The target is a thioredoxin from Pandoraea. The binder, an antibody Fv, sits against its C-terminal helix and the neighboring strands and loops.

Target sequence: MNNVTAIQNHKHFEACLSEFSTLQVAYFYTPWSKSCQLFAQEFVNVTNKFADSVQFLKIDIERCEDTARAHRICCTPTFVFYVQNQKVAEFSEPNGEALTELIELHKSG

Starting design: VH: QVQLQQWGAGLLKPSETLSLTCGVYGESIKGYLWSWVRQPPGKRLEWIGEIFSVGITNYHPSLKSRVTISLDMSKNQFSLNLTSVTAADTAVYFCAREEKGLFRRYAPWGQGTLVTVSS VL: DIQMTQSPSFVSASVGDRVTITCRASQGINNLLAWYQQKPGKAPKLVIYAAKTLQSGVPSRFSGSGSGTEFTLTISSLQPEDFATYYCQHNGLQLSFGQGTKLEIK

Numbering runs sequentially along each chain. Residues marked heavy or light are the binder's, and all others are the target's. Every structure and outcome here is computed, with no experiment behind it.

Q: Heavy Glu98, in CDR-H3, only grazes Leu105 and His106 on the helix. Does heavy Glu98 to Gln make the starting design less effective at binding?

A: No, it is predicted to be more effective, and becomes the current lead. Glutamine grazes the same residues, while packing on Lys107 and Glu90 is lost elsewhere. The contacts don't explain the gain, though shedding negative charge near an acidic helix may help.

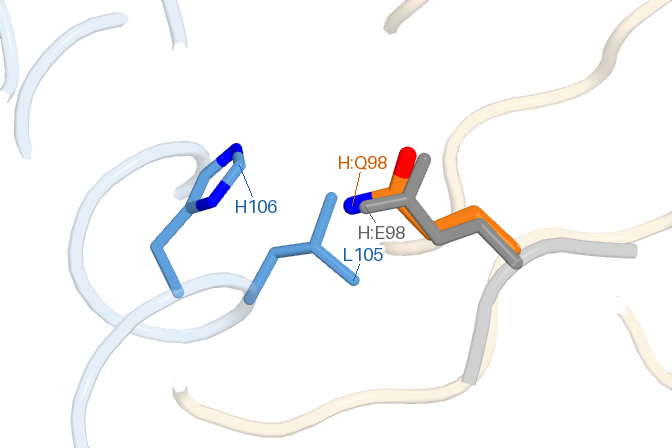
Heavy Glu98 to Gln near Leu105 and His106, with the old side chain gray, the new one orange and target residues blue. Here and below, any dashes link polar atoms that lie close in one sampled model; some don't hold up in repeat predictions, and the text doesn't count them.

Q: Heavy Arg104, in CDR-H3, hydrogen-bonds to the Val88 backbone and rests against His106. If built, would heavy Arg104 to Leu beat the current lead?

A: Probably not; it is predicted to fall far short. The design cannot be placed reliably on the target. Leucine may lack the reach and polarity this spot favors.

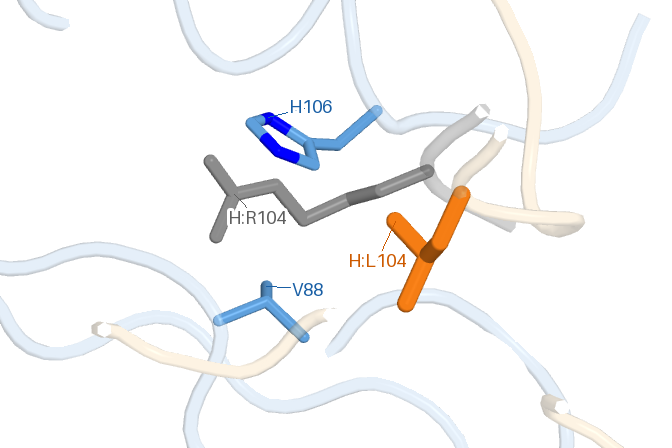
Heavy Arg104 to Leu, with Val88 and His106.

Q: Neighboring heavy Phe103 lies against Gln84. Does heavy Phe103 to Ser cost us anything?

A: Yes, much predicted binding is lost. Serine finds no lasting contact, light Leu32 leaves Gln84, and heavy Arg104 trades its Val88 hydrogen bond for packing. The ring probably braces the surrounding loops.

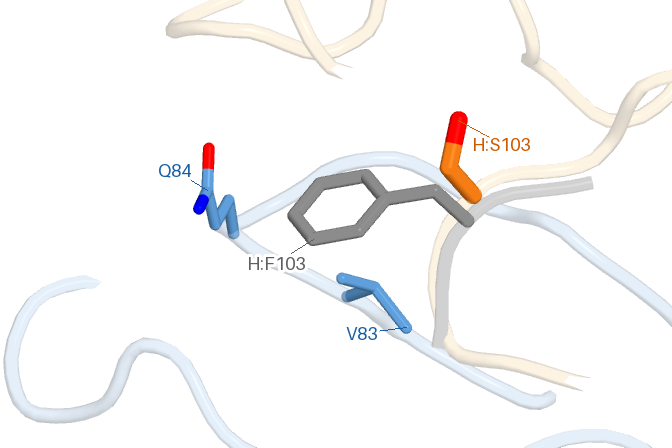
Heavy Phe103 to Ser, with Val83 and Gln84.

Q: Light Asn31, in CDR-L1, hydrogen-bonds through its backbone to Gln84. Would light Asn31 to Leu make the binder better?

A: Probably not; it looks about unchanged, so the current lead stays. Leucine adds packing on Gln84 without evident benefit. The hydrogen bond survives, presumably because it needs no particular side chain.

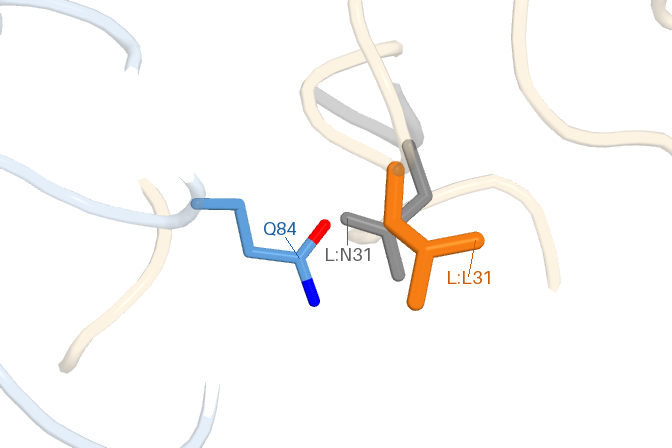
Light Asn31 to Leu, with Gln84.

Q: Heavy Leu33 contacts Leu105, heavy Val54 contacts Ala98, light Asn91 skims Val88, and heavy Trp34 has no stable contact. Would heavy Leu33 to Ala, heavy Trp34 to Tyr, heavy Val54 to Phe and light Asn91 to Gly together change how the design binds?

A: Yes, it is predicted to bind more strongly, and becomes the current lead. Heavy Phe54, in CDR-H2, spans Glu97 and Ala98, and heavy Lys30 now leans on Glu101. Heavy Ala33 mostly withdraws from Leu105, and heavy Arg104 loses its Val88 hydrogen bond. Broader coverage of the helix may help, but no single edit can take the credit.

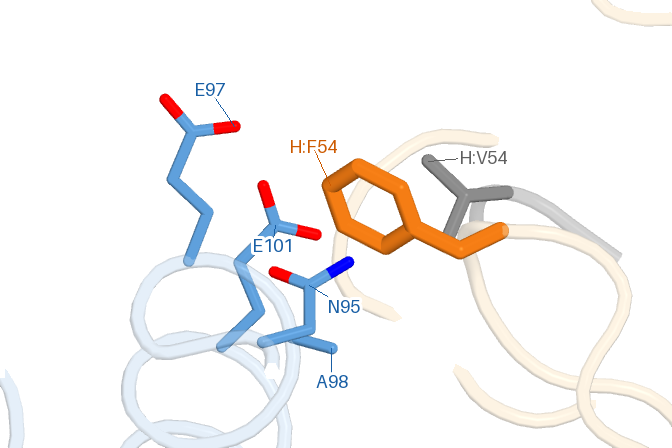
Heavy Val54 to Phe, with Asn95, Glu97, Ala98 and Glu101.

Q: Heavy Lys30, in CDR-H1, forms a salt bridge with Glu101, light Asn31 bonds to Gln84, and heavy Gly55 and light Gln94 lack lasting contacts. Do heavy Lys30 to Arg, heavy Gly55 to Asp, light Asn31 to Leu and light Gln94 to Ile render the binder less effective?

A: No, it is modelled as more effective, and becomes the current lead. Arginine bridges to both Glu97 and Glu101. Heavy Phe54 extends to Glu101, heavy Ser53 loses its hydrogen bond there, and light Leu31 settles against Gln84. Better charge pairing is a plausible cause, though untested alone.

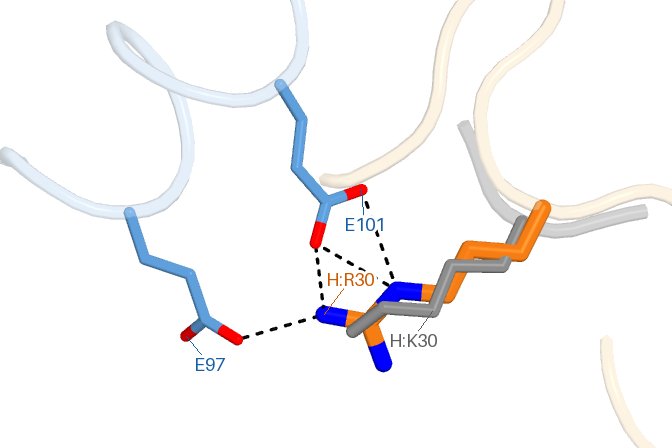
Heavy Lys30 to Arg, with Glu97 and Glu101.

Q: Heavy Phe52, in CDR-H2, nestles against Glu101, Leu102 and Leu105. Would a design with heavy Phe52 to Leu beat the current lead?

A: Probably not; it is predicted to fall far short, and no convincing binding position emerges. Leucine is also hydrophobic, so the ring's size and flatness likely matter.

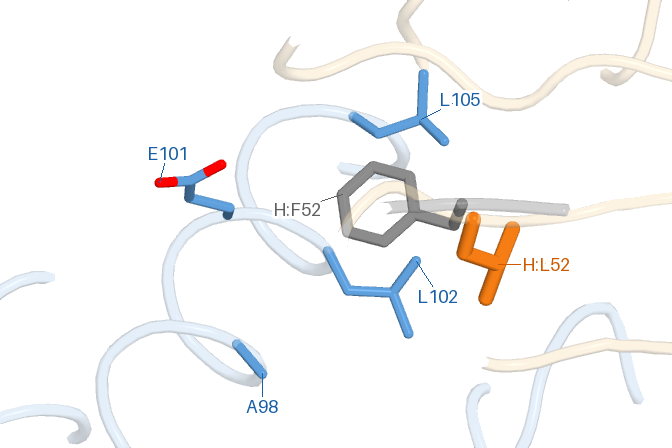
Heavy Phe52 to Leu, overlaid on the earlier design's pose, with Ala98, Glu101, Leu102 and Leu105.

Q: Adjacent heavy Ser53 now only brushes Glu101. Does heavy Ser53 to Ala cost any binding?

A: No, predicted binding holds, and the current lead stays. Alanine makes no persistent contact, suggesting that the hydroxyl contributes little here.

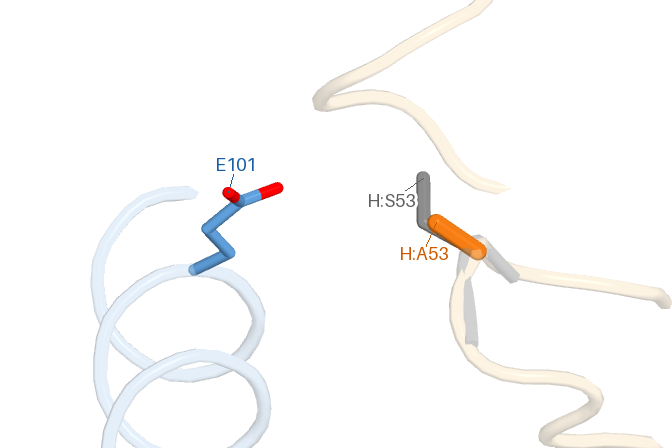
Heavy Ser53 to Ala, with Glu101.

Q: Light Leu93, in CDR-L3, pairs backbones with Lys87 and lies along the strand from there to Glu90. Would light Leu93 to Phe improve the binder?

A: Probably not; it looks about the same and is not kept. Phenylalanine reproduces those contacts, so this strand seems to accept either hydrophobic shape.

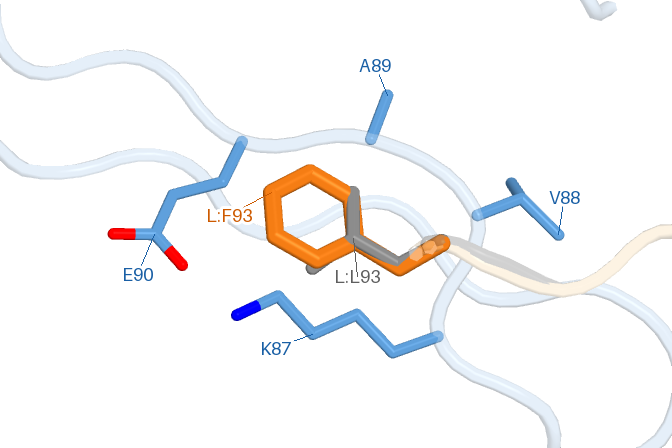
Light Leu93 to Phe, with Lys87 through Glu90.

Q: Heavy Phe52 and heavy Phe54 cover the helix, and light Leu31 meets Gln84. Heavy Leu102, in CDR-H3, sits among Leu23, Val83, Lys107 and Ser108, pairing backbones with His106. Would heavy Phe52 to Tyr, heavy Phe54 to Leu, heavy Leu102 to Tyr and light Leu31 to Ala alter binding?

A: Yes, predicted binding is far weaker. Heavy Tyr52 hydrogen-bonds to His106 but leaves Glu101. Heavy Tyr102 reaches Thr22 but loses the backbone pairing. Heavy Leu54 keeps its partners, while light Ala31 loses its packing. The bulkier tyrosines may disturb a close fit, though the edits' effects cannot be separated.

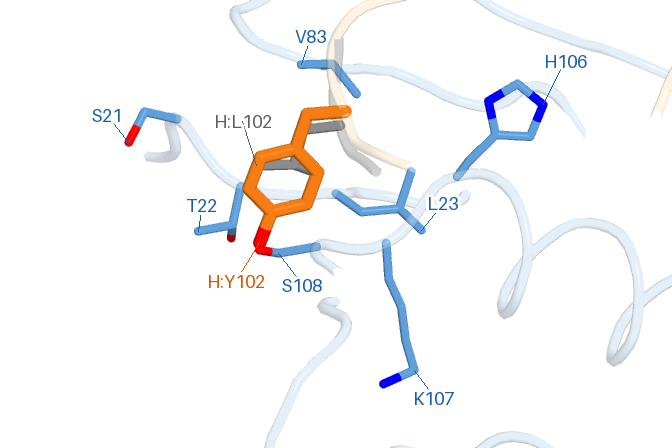
Heavy Leu102 to Tyr, with Thr22, Leu23, Val83 and His106 through Ser108.

Q: Heavy Ile56 contacts Phe91 and light Leu31 contacts Gln84, while heavy Tyr32 skims Leu105 and light Ile29 skims Gln86. Do heavy Tyr32 to Trp, heavy Ile56 to Val, light Ile29 to Met and light Leu31 to Arg make the binder less effective?

A: Yes, it is predicted to be less effective. Valine still reaches Phe91, but neither light Arg31 nor light Leu32 packs against Gln84. A looser fit there may contribute.

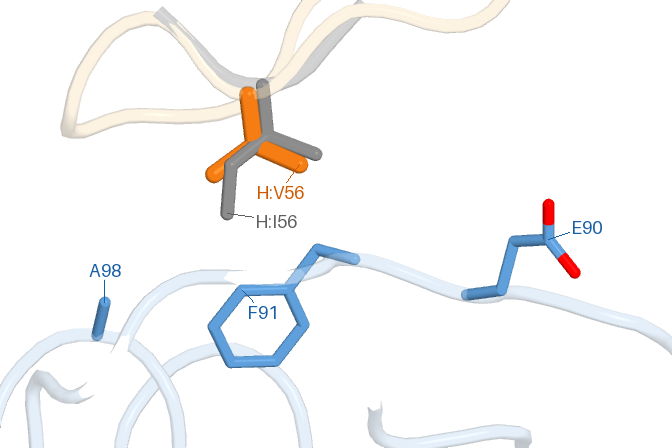
Heavy Ile56 to Val, with Glu90, Phe91 and Ala98.

Q: Heavy Phe52 rests on the helix and light Leu93 on the strand. The light Gly28 backbone bonds to Gln86, and light Leu32 covers Val83, Gln84 and Gln86. Would heavy Phe52 to Asp, light Gly28 to Gln, light Leu32 to Ile and light Leu93 to Gln beat the current lead?

A: Probably not; the design is expected to fall far short, and its placement is too uncertain to read contacts from. Aspartate beside Glu101 and the helix leucines is a likely culprit, but the other edits may share the blame.

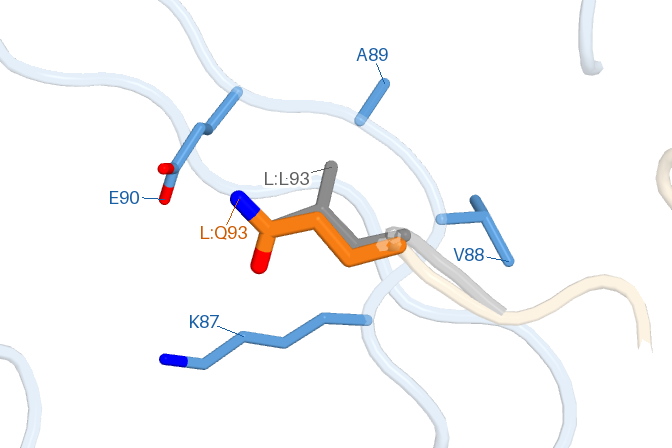
Light Leu93 to Gln, overlaid on the earlier design's pose, with Lys87 through Glu90.

Q: Heavy Phe52 and heavy Phe54 both touch Glu101, light Leu31 touches Gln84, and light Leu93 lines the strand. Do heavy Phe52 to Tyr, heavy Phe54 to Ile, light Leu31 to Tyr and light Leu93 to Arg cost us anything?

A: Yes, computed binding drops sharply. Light Arg93 keeps its backbone bond but brings positive charge close to Lys87. Heavy Tyr52 and heavy Arg30 lose Glu101, and light Tyr31 scarcely meets Gln84. Repulsion and lost contacts probably combine.

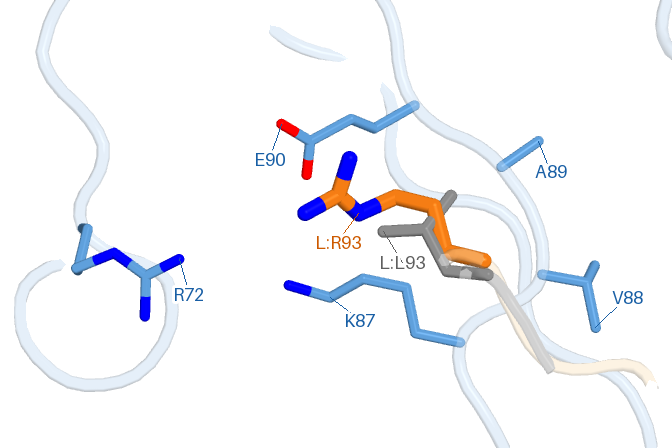
Light Leu93 to Arg, with Arg72 and Lys87 through Glu90.

Q: Heavy Lys100 rests on Leu105, which heavy Tyr32 brushes. Heavy Arg104 contacts Val88 and His106, and light Leu31 contacts Gln84. Would heavy Tyr32 to Lys, heavy Lys100 to Asn, heavy Arg104 to Pro and light Leu31 to Glu leave the design binding differently?

A: Yes, it is predicted to bind more weakly. Light Glu31 adds a hydrogen bond to Gln84, but heavy Pro104 loses His106, and heavy Lys32 and heavy Asn100 retreat from Leu105. The losses along the helix may outweigh the new bond.

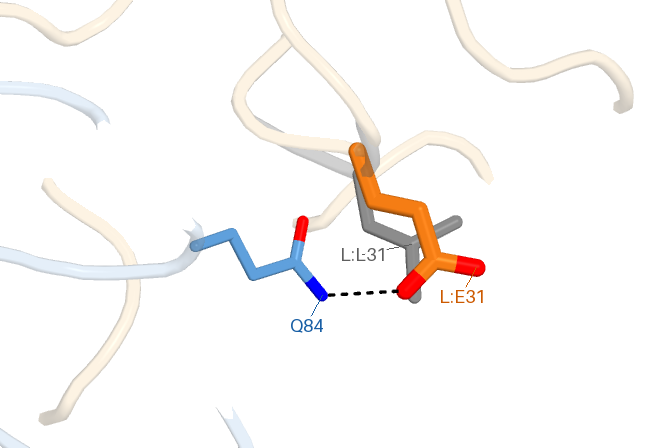
Light Leu31 to Glu, with Gln84.

Q: Heavy Glu99, in CDR-H3, hardly reaches Leu105. Does heavy Glu99 to Trp render the binder less effective?

A: Yes, it is modelled as less effective. Tryptophan touches Leu105 just as faintly, so the contacts offer no explanation. Its bulk might distort the loop.

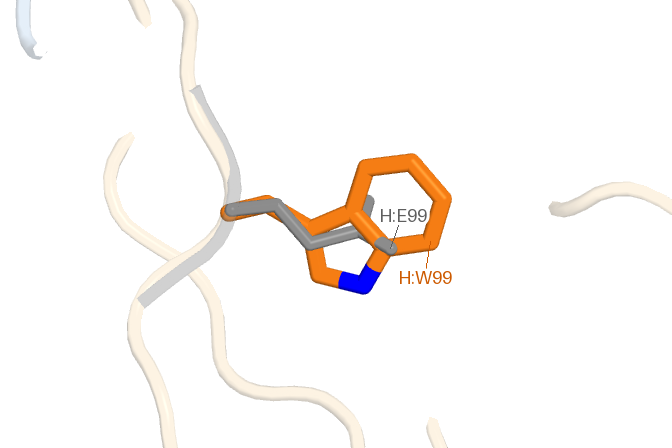
Heavy Glu99 to Trp, with no target residue near enough to draw.

The best design overall is the sixth, predicted to bind far better than the start. It carries heavy Glu98 to Gln and all the edits introduced in the fifth and sixth designs.

Final design: VH: QVQLQQWGAGLLKPSETLSLTCGVYGESIRGYAYSWVRQPPGKRLEWIGEIFSFDITNYHPSLKSRVTISLDMSKNQFSLNLTSVTAADTAVYFCARQEKGLFRRYAPWGQGTLVTVSS VL: DIQMTQSPSFVSASVGDRVTITCRASQGINLLLAWYQQKPGKAPKLVIYAAKTLQSGVPSRFSGSGSGTEFTLTISSLQPEDFATYYCQHGGLILSFGQGTKLEIK

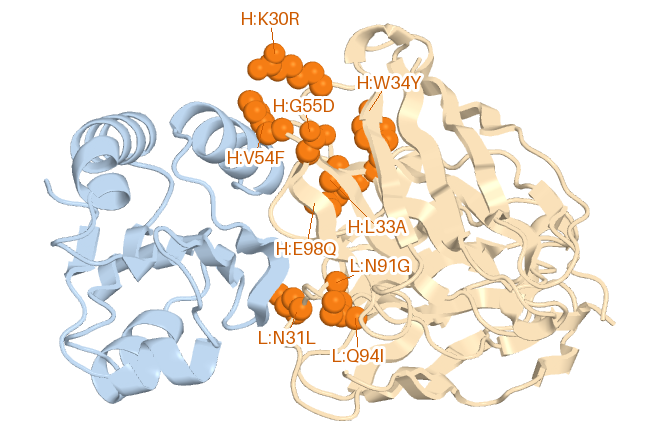
The final complex, with the target pale blue, the binder pale orange and side chains that differ from the start as orange spheres.

Along the helix, the predictions favor phenylalanine at heavy 52, against Leu102 and Leu105, and glutamine over glutamate at heavy 98. Arginine at heavy 30 and phenylalanine at heavy 54 appear to suit Glu97 and Glu101, though that evidence comes from combined edits. In CDR-H3, the predictions favor heavy Phe103 and heavy Arg104, and more tentatively heavy Leu102 with its backbone bond to His106. On the strands, they favor leucine or phenylalanine at light 93 and a CDR-L1 that stays close to Gln84 and Gln86.

They argue against replacing heavy Phe52, shrinking heavy Phe103 or heavy Arg104, putting tryptophan at heavy 99 and, less certainly, placing positive charge beside the target's Lys87.